Target, a peptidoglycan-binding protein from Streptomyces (the sequence may be one domain of it): MAYSAASDRSACVNQVGTRVYRPSSDVQTLKIPNVLLRQGNTGACVRYAQVLLSSHLGAPGPGFVDGIFGPTTRTYVQRFQRNAGLSVDGVVGPNTWYWLMTIN
Starting binder, a 71-residue minibinder: MSEWEKMLEELEELEKELKKEVKKNGSASTKDKLYIAKRMKRVVKNNMKNYPDEFEEAKSTYKKMVRRIKS

Modelled complex:
Amino acid sequence: MAYSAASDRSACVNQVGTRVYRPSSDVQTLKIPNVLLRQGNTGACVRYAQVLLSSHLGAPGPGFVDGIFGPTTRTYVQRFQRNAGLSVDGVVGPNTWYWLMTIN
Amino acid sequence: MSEWEKMLEELEELEKELKKEVKKNGSASTKDKLYIAKRMKRVVKNNMKNYPDEFEEAKSTYKKMVRRIKS
Repeated sequence: MAYSAASDRSACVNQVGTRVYRPSSDVQTLKIPNVLLRQGNTGACVRYAQVLLSSHLGAPGPGFVDGIFGPTTRTYVQRFQRNAGLSVDGVVGPNTWYWLMTIN
Repeated sequence: MSEWEKMLEELEELEKELKKEVKKNGSASTKDKLYIAKRMKRVVKNNMKNYPDEFEEAKSTYKKMVRRIKS
């Protein structure tokens, strides 16, 4: 059973709001968190990103979902970005949010 | 055949069917699915070539994209 990201999503978007986004005019829009995440960030949106990364890649171990964007989280963002055909910059921007959230 | 080739074959089949559907009745939903199928076909081809040992790491992501295409 995949665990639910719903409470982590709510905690994140209640803090930062959402914006309507699509990476191409040919795809549908999503409401994505209105935030950019990188190493050094902490909080509910980092925790939410870590939940989504775990759904795509599997967690590296207990305690990965801790709301602290450290080097392991950056590595996991980069792995997801490569798998999804995104720029591999370790930063959770609009395109990374979009594809992380697709069918979760 | 390899798991890479099985995924690529599935994406190619989906793309082929979606192209037919777009020609018949090109709804926004069908165009969205076709875009994703084309994009994922390109991504899978690139990763099969450049990261052949990493299919298992990426598998869940590819299956999620296929689910969106089929939804």

Proteins of this kind attach to the bacterial cell wall. Everything below is computed: a structure prediction model supplies the poses, and its interface score, not a laboratory assay, decides whether a mutation counts as better or worse.

The site mixes several surfaces. On the target, W99 offers a broad aromatic face, with V27 and the loop around S24 and D26 nearby. R79 and R82 bring positive charge. A84 and G85 form a small, tight patch, and S55, H56 and T102 offer polar side chains. The backbone at Q28, S55, R82 and A84 is also open to hydrogen bonds.

The binder meets this site with its second and third helices. From helix 2, Y35, I36 and R39 lie against W99, V43 rests on A84 and G85, and the side chains of D32, R39 and N47 hydrogen-bond to target backbone. From helix 3, E57 forms a salt bridge with R79, while S60, T61, K64 and R68 make polar contacts and M65 covers part of W99. Between the helices, Y51 and E54 meet R82.

Each step below mutates the best design so far, called the parent. For each one, try to guess the outcome from the chemistry before reading on.

## Step 1: I36F/Y51K/E57W

Three binder positions change together. In the parent, I36 on helix 2 packs against W99, Y51 in the loop lies on R82, and E57 on helix 3 pairs its negative charge with R79.

The triple mutant comes out far behind in the prediction, and the parent stays. The model finds no reliable placement for it, so there are no new contacts to read. One likely factor is charge: K51 puts a positive group near R82, and W57 cannot form a salt bridge with R79. The three effects cannot be separated here.

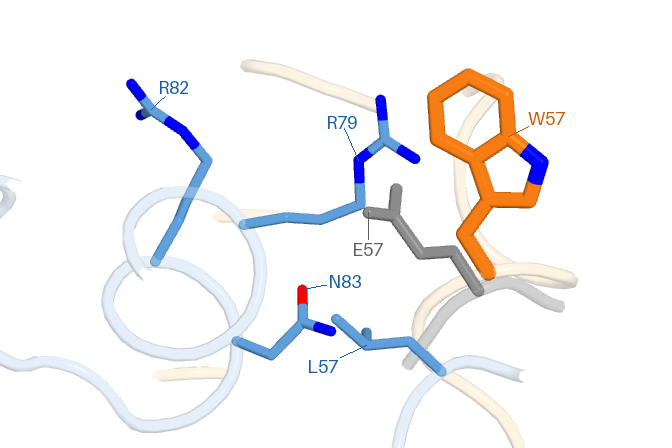
Close-up of E57W, with the old side chain in gray, the new one in orange and target residues L57, R79, R82 and N83 in blue. Throughout, dashed lines are the polar contacts of just the one model drawn; the text follows the consensus of the predictions, so the two can differ.

## Step 2: Y62E

Y62 sits on helix 3 and makes only a marginal contact with the target's N83. The mutation replaces its aromatic ring with a shorter, negatively charged side chain.

The predicted effect is strongly negative, so the parent is kept. The complex no longer settles into a dependable pose. Light contact evidently does not mean the position is free to change, and losing the large ring is a plausible cause.

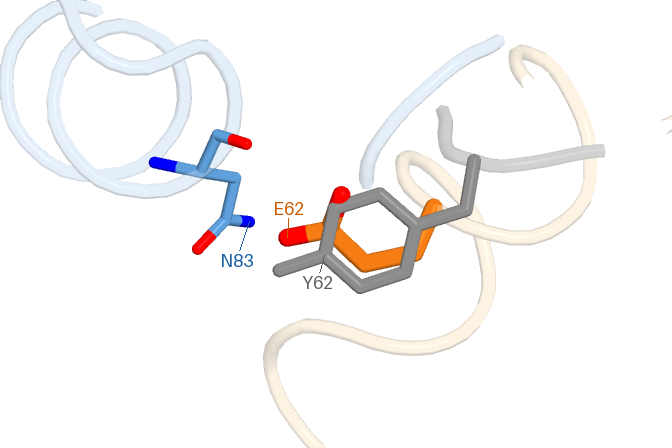
Close-up of Y62E beside target residue N83.

## Step 3: R68E

R68, near the end of helix 3, hydrogen-bonds to the target's T102. Glutamate reverses its charge from positive to negative.

This mutation is predicted to destabilize the complex severely, and the parent remains in place. No trustworthy pose comes back, so the fate of the T102 contact is unknown. The charge reversal is the most obvious suspect.

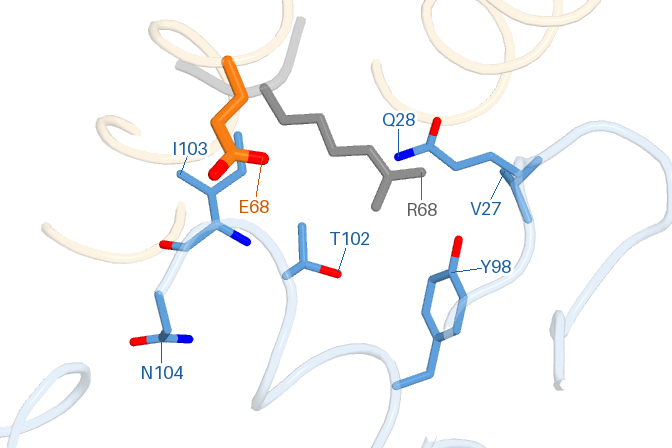
Close-up of R68E, laid onto the earlier design's pose, with target residues V27, Q28, Y98, T102, I103 and N104.

## Step 4: R67Y

Next to R68 is R67, which only grazes the target's I103. Tyrosine swaps its positive charge for an aromatic ring.

Affinity is expected to drop sharply, and the parent is unchanged. Y67 makes no lasting contact with the target. Nearby, T61 gives up its hydrogen bond to H56 and leans on I103 instead. The new ring may disturb how helix 3 sits, since the polar contact is lost at a neighboring position rather than at 67 itself.

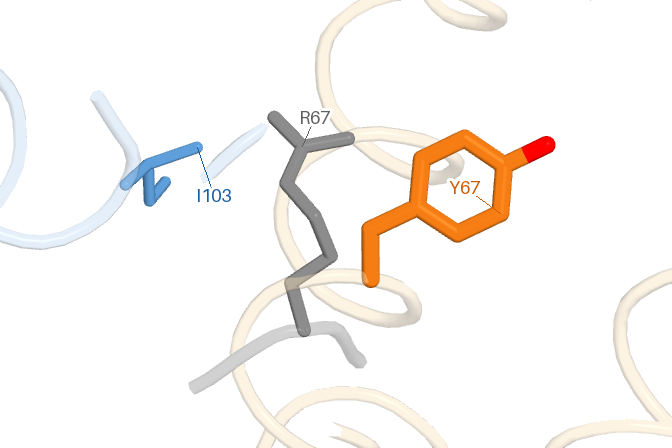
Close-up of R67Y beside target residue I103.

## Step 5: N47G

N47 lies on helix 2, where its side chain hydrogen-bonds to the backbone of the target's R82. Glycine has no side chain to do this.

The mutant falls far behind the parent in the prediction and is not carried forward. The bond to R82 disappears, and V43 also loses its packing on A84 and G85. The likely reason is the missing amide, which seems to help hold this end of helix 2 against the target.

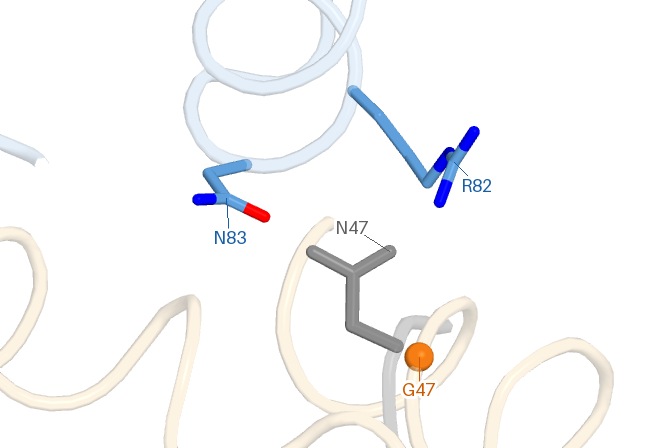
Close-up of N47G near target residues R82 and N83.

## Step 6: R39N

R39, in the middle of helix 2, does two jobs: it hydrogen-bonds to the backbone of A84 and packs along W99. Asparagine is still polar, but shorter and uncharged.

The predicted effect is again strongly negative, and the parent holds. N39 keeps the bond to A84 but loses W99. V43 moves from A84 and G85 to N83, and N47 releases the backbone of R82. The shorter side chain probably cannot cover W99 as arginine does.

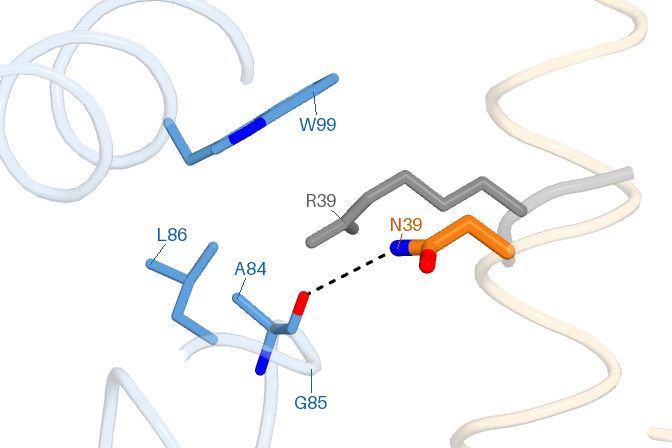
Close-up of R39N with target residues A84, G85, L86 and W99.

## Step 7: R39S

The same arginine is tested with serine, which is smaller still. The parent's R39 again starts out bonded to the A84 backbone and packed on W99.

This version is predicted to weaken the complex greatly, so the parent stands. No reliable pose emerges. As with asparagine, the loss of arginine's length is a reasonable explanation.

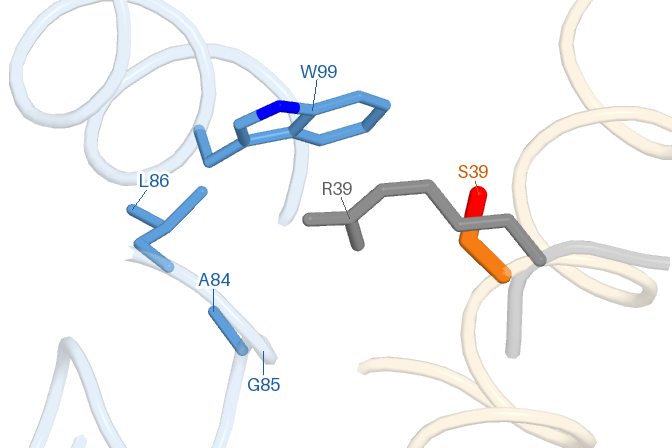
Close-up of R39S with target residues A84, G85, L86 and W99.

## Step 8: D32S

At the start of helix 2, D32 packs on V27 and Q28 and hydrogen-bonds to the backbone of Q28. Serine is smaller and neutral, yet can still form a hydrogen bond.

The mutant comes out behind in the prediction, though by less than a collapse, and the parent is retained. S32 keeps every listed contact, both the packing and the bond to Q28. The contacts therefore do not explain the loss.

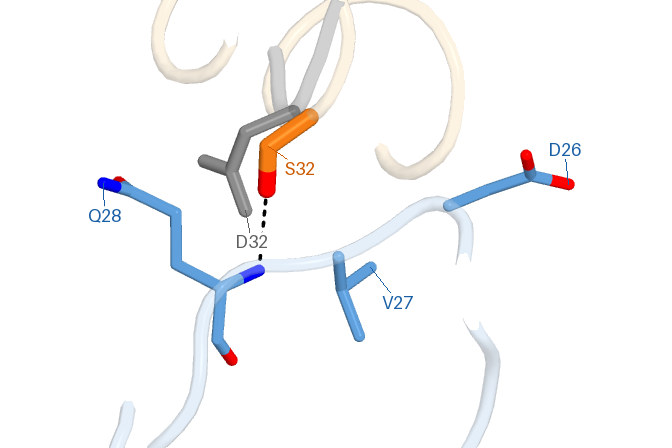
Close-up of D32S near target residues D26, V27 and Q28.

## Step 9: Y62V

Y62 returns, this time changed to valine. Where glutamate added charge, valine is greasy but small and has no ring.

Affinity is expected to fall steeply, and the parent is kept. The model is again unsure how the two proteins fit together. Since a charged and a greasy replacement both do badly, what they share, the loss of the tyrosine ring, is the simplest explanation.

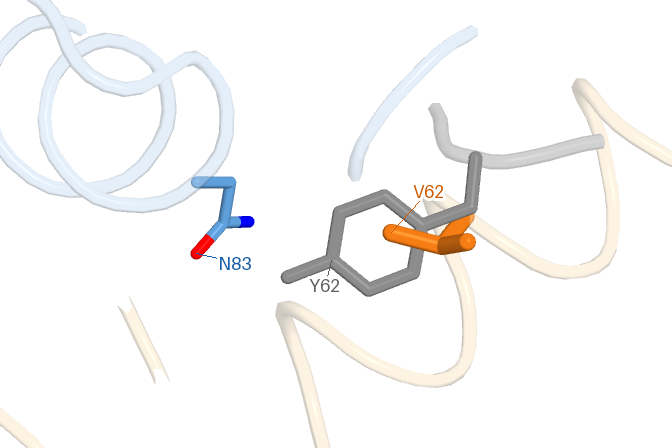
Close-up of Y62V beside target residue N83.

## Step 10: S60G

On helix 3, S60 uses its side chain to hydrogen-bond to the backbone of the target's S55. Glycine removes that side chain altogether.

The mutation is predicted to stabilize the complex, and S60G becomes the new parent. The bond to S55 is gone, and G60 merely brushes H56. On contacts alone this should look like a loss, so they do not account for the gain.

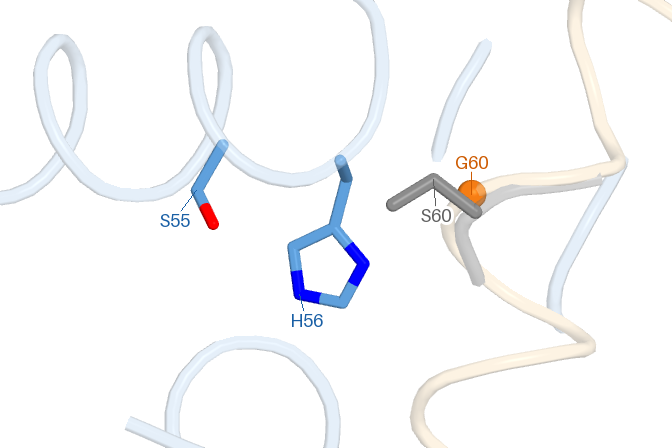
Close-up of S60G near target residues S55 and H56.

## Step 11: N46R/N47E/R68K

N46 makes no steady contact with the target. N47 bonds to the backbone of R82. R68, in this parent, hydrogen-bonds to Y98 and T102 and packs on T102 and I103. The set adds a positive charge at 46, a negative one at 47, and a different positive side chain at 68.

Together they come out far behind in the prediction, leaving S60G as the parent. The pose is too uncertain to interpret. Replacing N47's amide may contribute, as glycine there also did badly, but the trio does not reveal which change matters most.

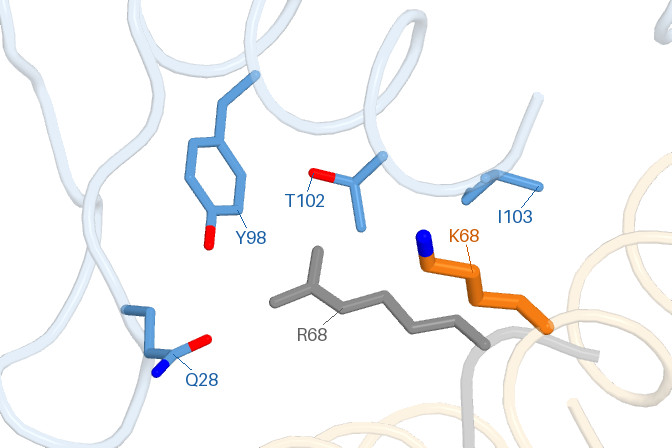
Close-up of R68K with target residues Q28, Y98, T102 and I103.

## Step 12: Y35W/G60T/R68K

Y35 on helix 2 nestles among S24, D26, V27 and W99. G60 lightly touches H56, and R68 holds the contacts described in the previous step. The mutations enlarge the ring at 35, put a side chain back at 60 and replace arginine with lysine at 68.

The combined effect is predicted to be strongly negative, and the parent does not change. No dependable pose is available. The bulkier tryptophan may not fit where tyrosine does, but any of the three could be responsible.

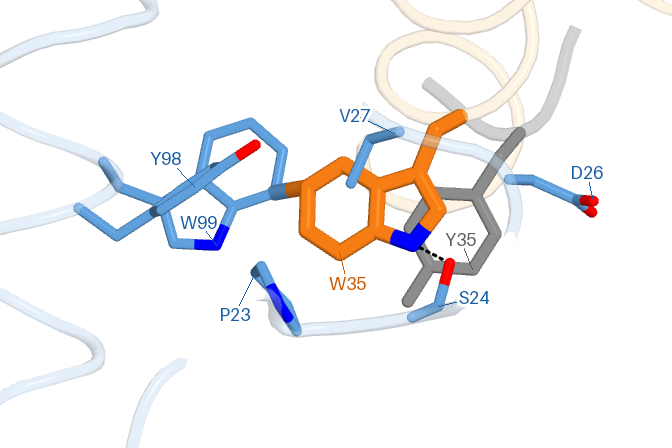
Close-up of Y35W with target residues P23, S24, D26, V27, Y98 and W99.

## Step 13: D32T

D32 still packs on V27 and Q28 and bonds to the backbone of Q28. Threonine drops the charge, keeps a hydroxyl and adds a methyl group.

On its own, the mutation is predicted to reduce affinity, and the parent stays. T32 keeps the Q28 backbone bond and the V27 packing but not the packing on Q28. Farther away, R68 loses its bond to Y98 and its packing on T102. Those lost contacts fit the result, though why position 32 should affect R68 is unclear.

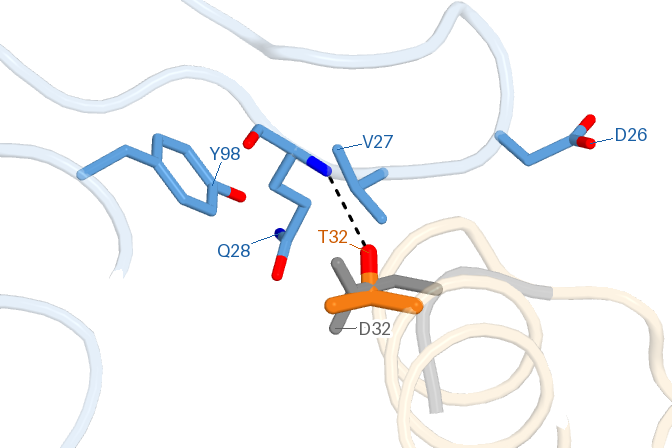
Close-up of D32T with target residues D26, V27, Q28 and Y98.

## Step 14: S29K

S29, close to the start of helix 2, has only a faint contact with Q28. Lysine is much longer and positively charged.

The predicted effect is neutral: the mutant ranks level with the parent, which is kept. K29 touches Q28 as faintly as serine did. The likely reason is that this side chain takes little part in the interface.

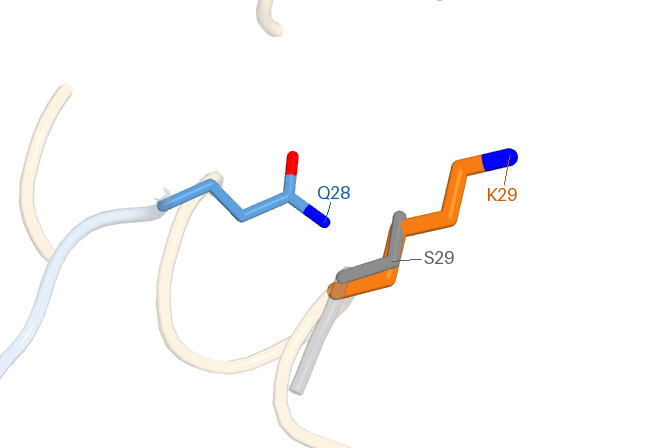
Close-up of S29K beside target residue Q28.

## Step 15: K31M/Y35Q/A58T

K31 slightly touches D26, Y35 fills its place among S24, D26, V27 and W99, and A58 on helix 3 packs on N83. The mutations remove a charge, remove an aromatic ring and enlarge a small side chain.

The triple mutant is predicted to bind far less well, so the parent continues. Its pose cannot be trusted. Glutamine's lack of a ring to set against V27 and W99 is a plausible contributor, but the other two mutations may matter as well.

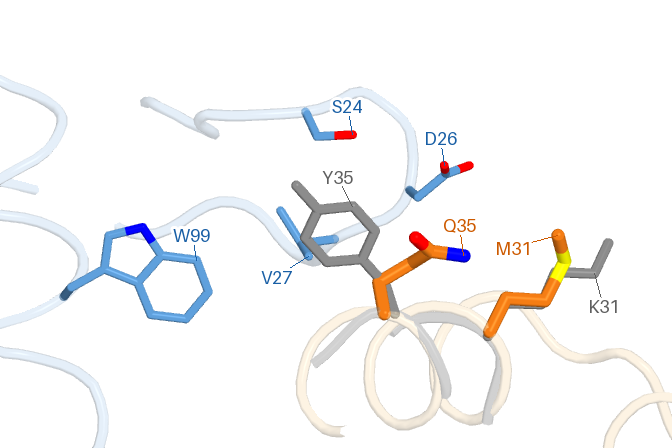
Close-up of Y35Q and K31M, laid onto the earlier design's pose, with target residues S24, D26, V27 and W99.

## Step 16: D32T/M40F/M65V

D32T returns with two partners. D32 has its usual contacts with V27 and Q28, M40 on helix 2 barely reaches N83, and M65 on helix 3 packs on W99. Phenylalanine brings a ring to 40, while valine trims 65.

This combination comes out ahead in the prediction and becomes the new parent. F40 now packs on A84 and W99, and V65 shifts to I103. T32 keeps its V27 packing and Q28 backbone bond. A28 gains packing on Q28, T61 on H56, and Y62 bonds to the backbone of N83, while R68 loses its bond to Y98. The added greasy contact from F40 probably helps. D32T alone did worse on the previous parent, so the gain depends on its partners, but their shares are not separated.

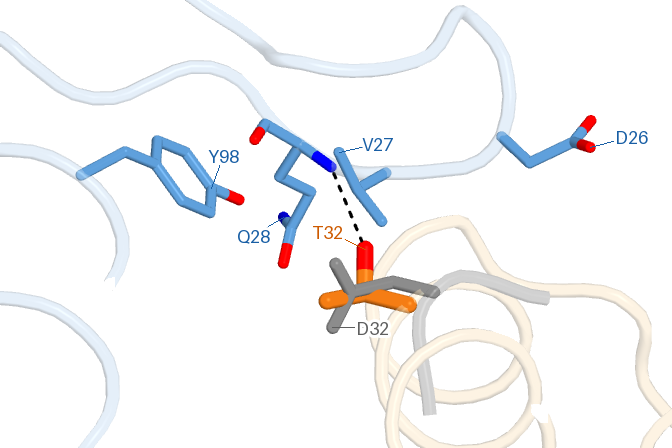
Close-up of D32T in the triple mutant, with target residues D26, V27, Q28 and Y98.

## Step 17: V43D/Y62F/K64R

V43 packs on A84 and G85. Y62 now bonds to the backbone of N83 and packs on it. K64 hydrogen-bonds to S55 and packs on S55, H56, I103 and N104. The mutations put a charge at 43, remove a hydroxyl at 62 and exchange one positive side chain for another at 64.

The outcome is predicted to be much worse, and the parent is retained. No firm pose results. Placing a charged aspartate where a greasy side chain was packed is a likely problem, though its share cannot be isolated.

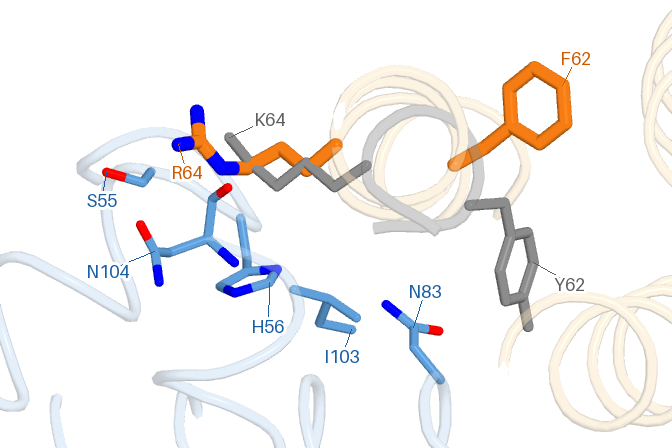
Close-up of K64R and Y62F with target residues S55, H56, N83, I103 and N104.

## Step 18: R39S/A58F/Y62F

R39 now bonds to the backbone of both A84 and G85 and packs on W99. A58 packs on N83, and Y62 bonds to and packs on the same residue. Serine shortens 39, and phenylalanine goes in at both 58 and 62.

The set is predicted to destabilize the complex badly, and the parent remains. S39 and F62 have no steady contact with the target, while F58 still packs on N83. T61 turns to N83, and K64 now bonds to the S55 backbone. F40 leaves A84 and W99, and N47 loses the R82 backbone. Losing arginine's reach at 39 fits this picture and the earlier single mutations, but the other two changes may add to the damage.

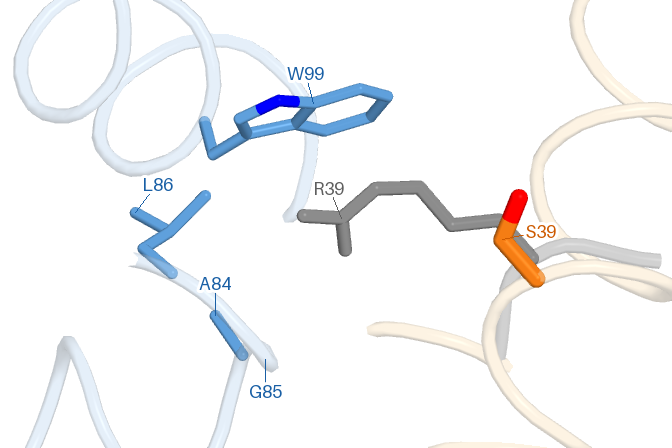
Close-up of R39S with target residues A84, G85, L86 and W99.

## Step 19: K64V

K64 on helix 3 combines a hydrogen bond to S55 with packing on S55, H56, I103 and N104. Valine is greasy, shorter and uncharged.

The mutant is expected to lose affinity, a plain drop rather than a collapse, and the parent stays. V64 still packs on H56, I103 and N104 but no longer contacts S55. T61 trades its side-chain bond to H56 for a backbone-to-backbone one and packs on F80, while T32 gains packing on Q28. These gains do not make up the difference, probably because valine cannot replace lysine's polar contact.

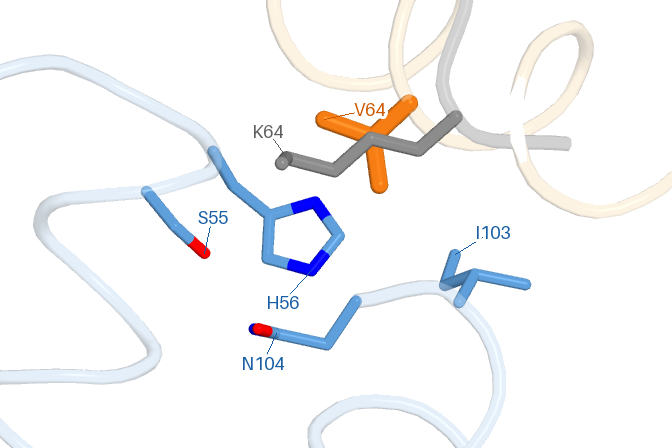
Close-up of K64V with target residues S55, H56, I103 and N104.

## The best design

The overall best is the parent set in step 16, which carries S60G/D32T/M40F/M65V. It is predicted to be far better than the starting design, with a confident modelled interface. Whether it binds in reality is unknown.

Best design: MSEWEKMLEELEELEKELKKEVKKNGSASTKTKLYIAKRFKRVVKNNMKNYPDEFEEAKGTYKKVVRRIKS

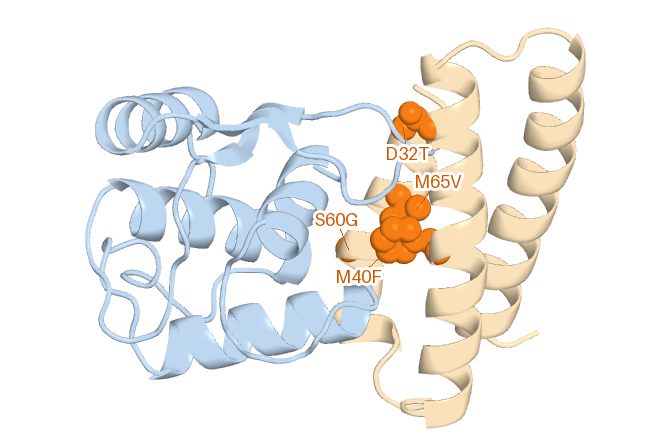
The whole final complex, with the target in pale blue, the binder in pale orange and the side chains that differ from the start as orange spheres.

## What this target wants from a binder

The predictions favor a helix 2 that covers W99 with greasy and aromatic side chains while reaching the nearby backbone. Y35, I36 and F40 supply the packing. R39 stands out: it spans W99 and bonds to the backbone of A84 and G85, and both shorter replacements tried alone do far worse. Beside it, V43 suits the small patch at A84 and G85, where a charge looks risky, though that was tested only in a group. N47 should keep a side chain that can bond to the R82 backbone, as glycine is strongly disfavored.

On helix 3, the predictions favor a tyrosine at 62, since glutamate and valine both fail alone; whether its hydroxyl is essential remains open. A long, positively charged side chain suits 64, where it reaches S55. Position 68 should not become negative, and R67 is best not exchanged for tyrosine despite its slight contact. An acid at 57 matches R79 and R82, although its replacement was tried only alongside others.

Some positions are more forgiving or less clear. Lysine is tolerated at 29. Glycine is favored at 60 for reasons the contacts do not show. Threonine at 32 is unfavorable alone but acceptable with F40 and V65.

Two habits follow. Do not judge a position by its contacts alone, because Y62 and R67 touch little at the start yet tolerate poorly the changes tried. And when mutations arrive together, test them apart before crediting any one of them.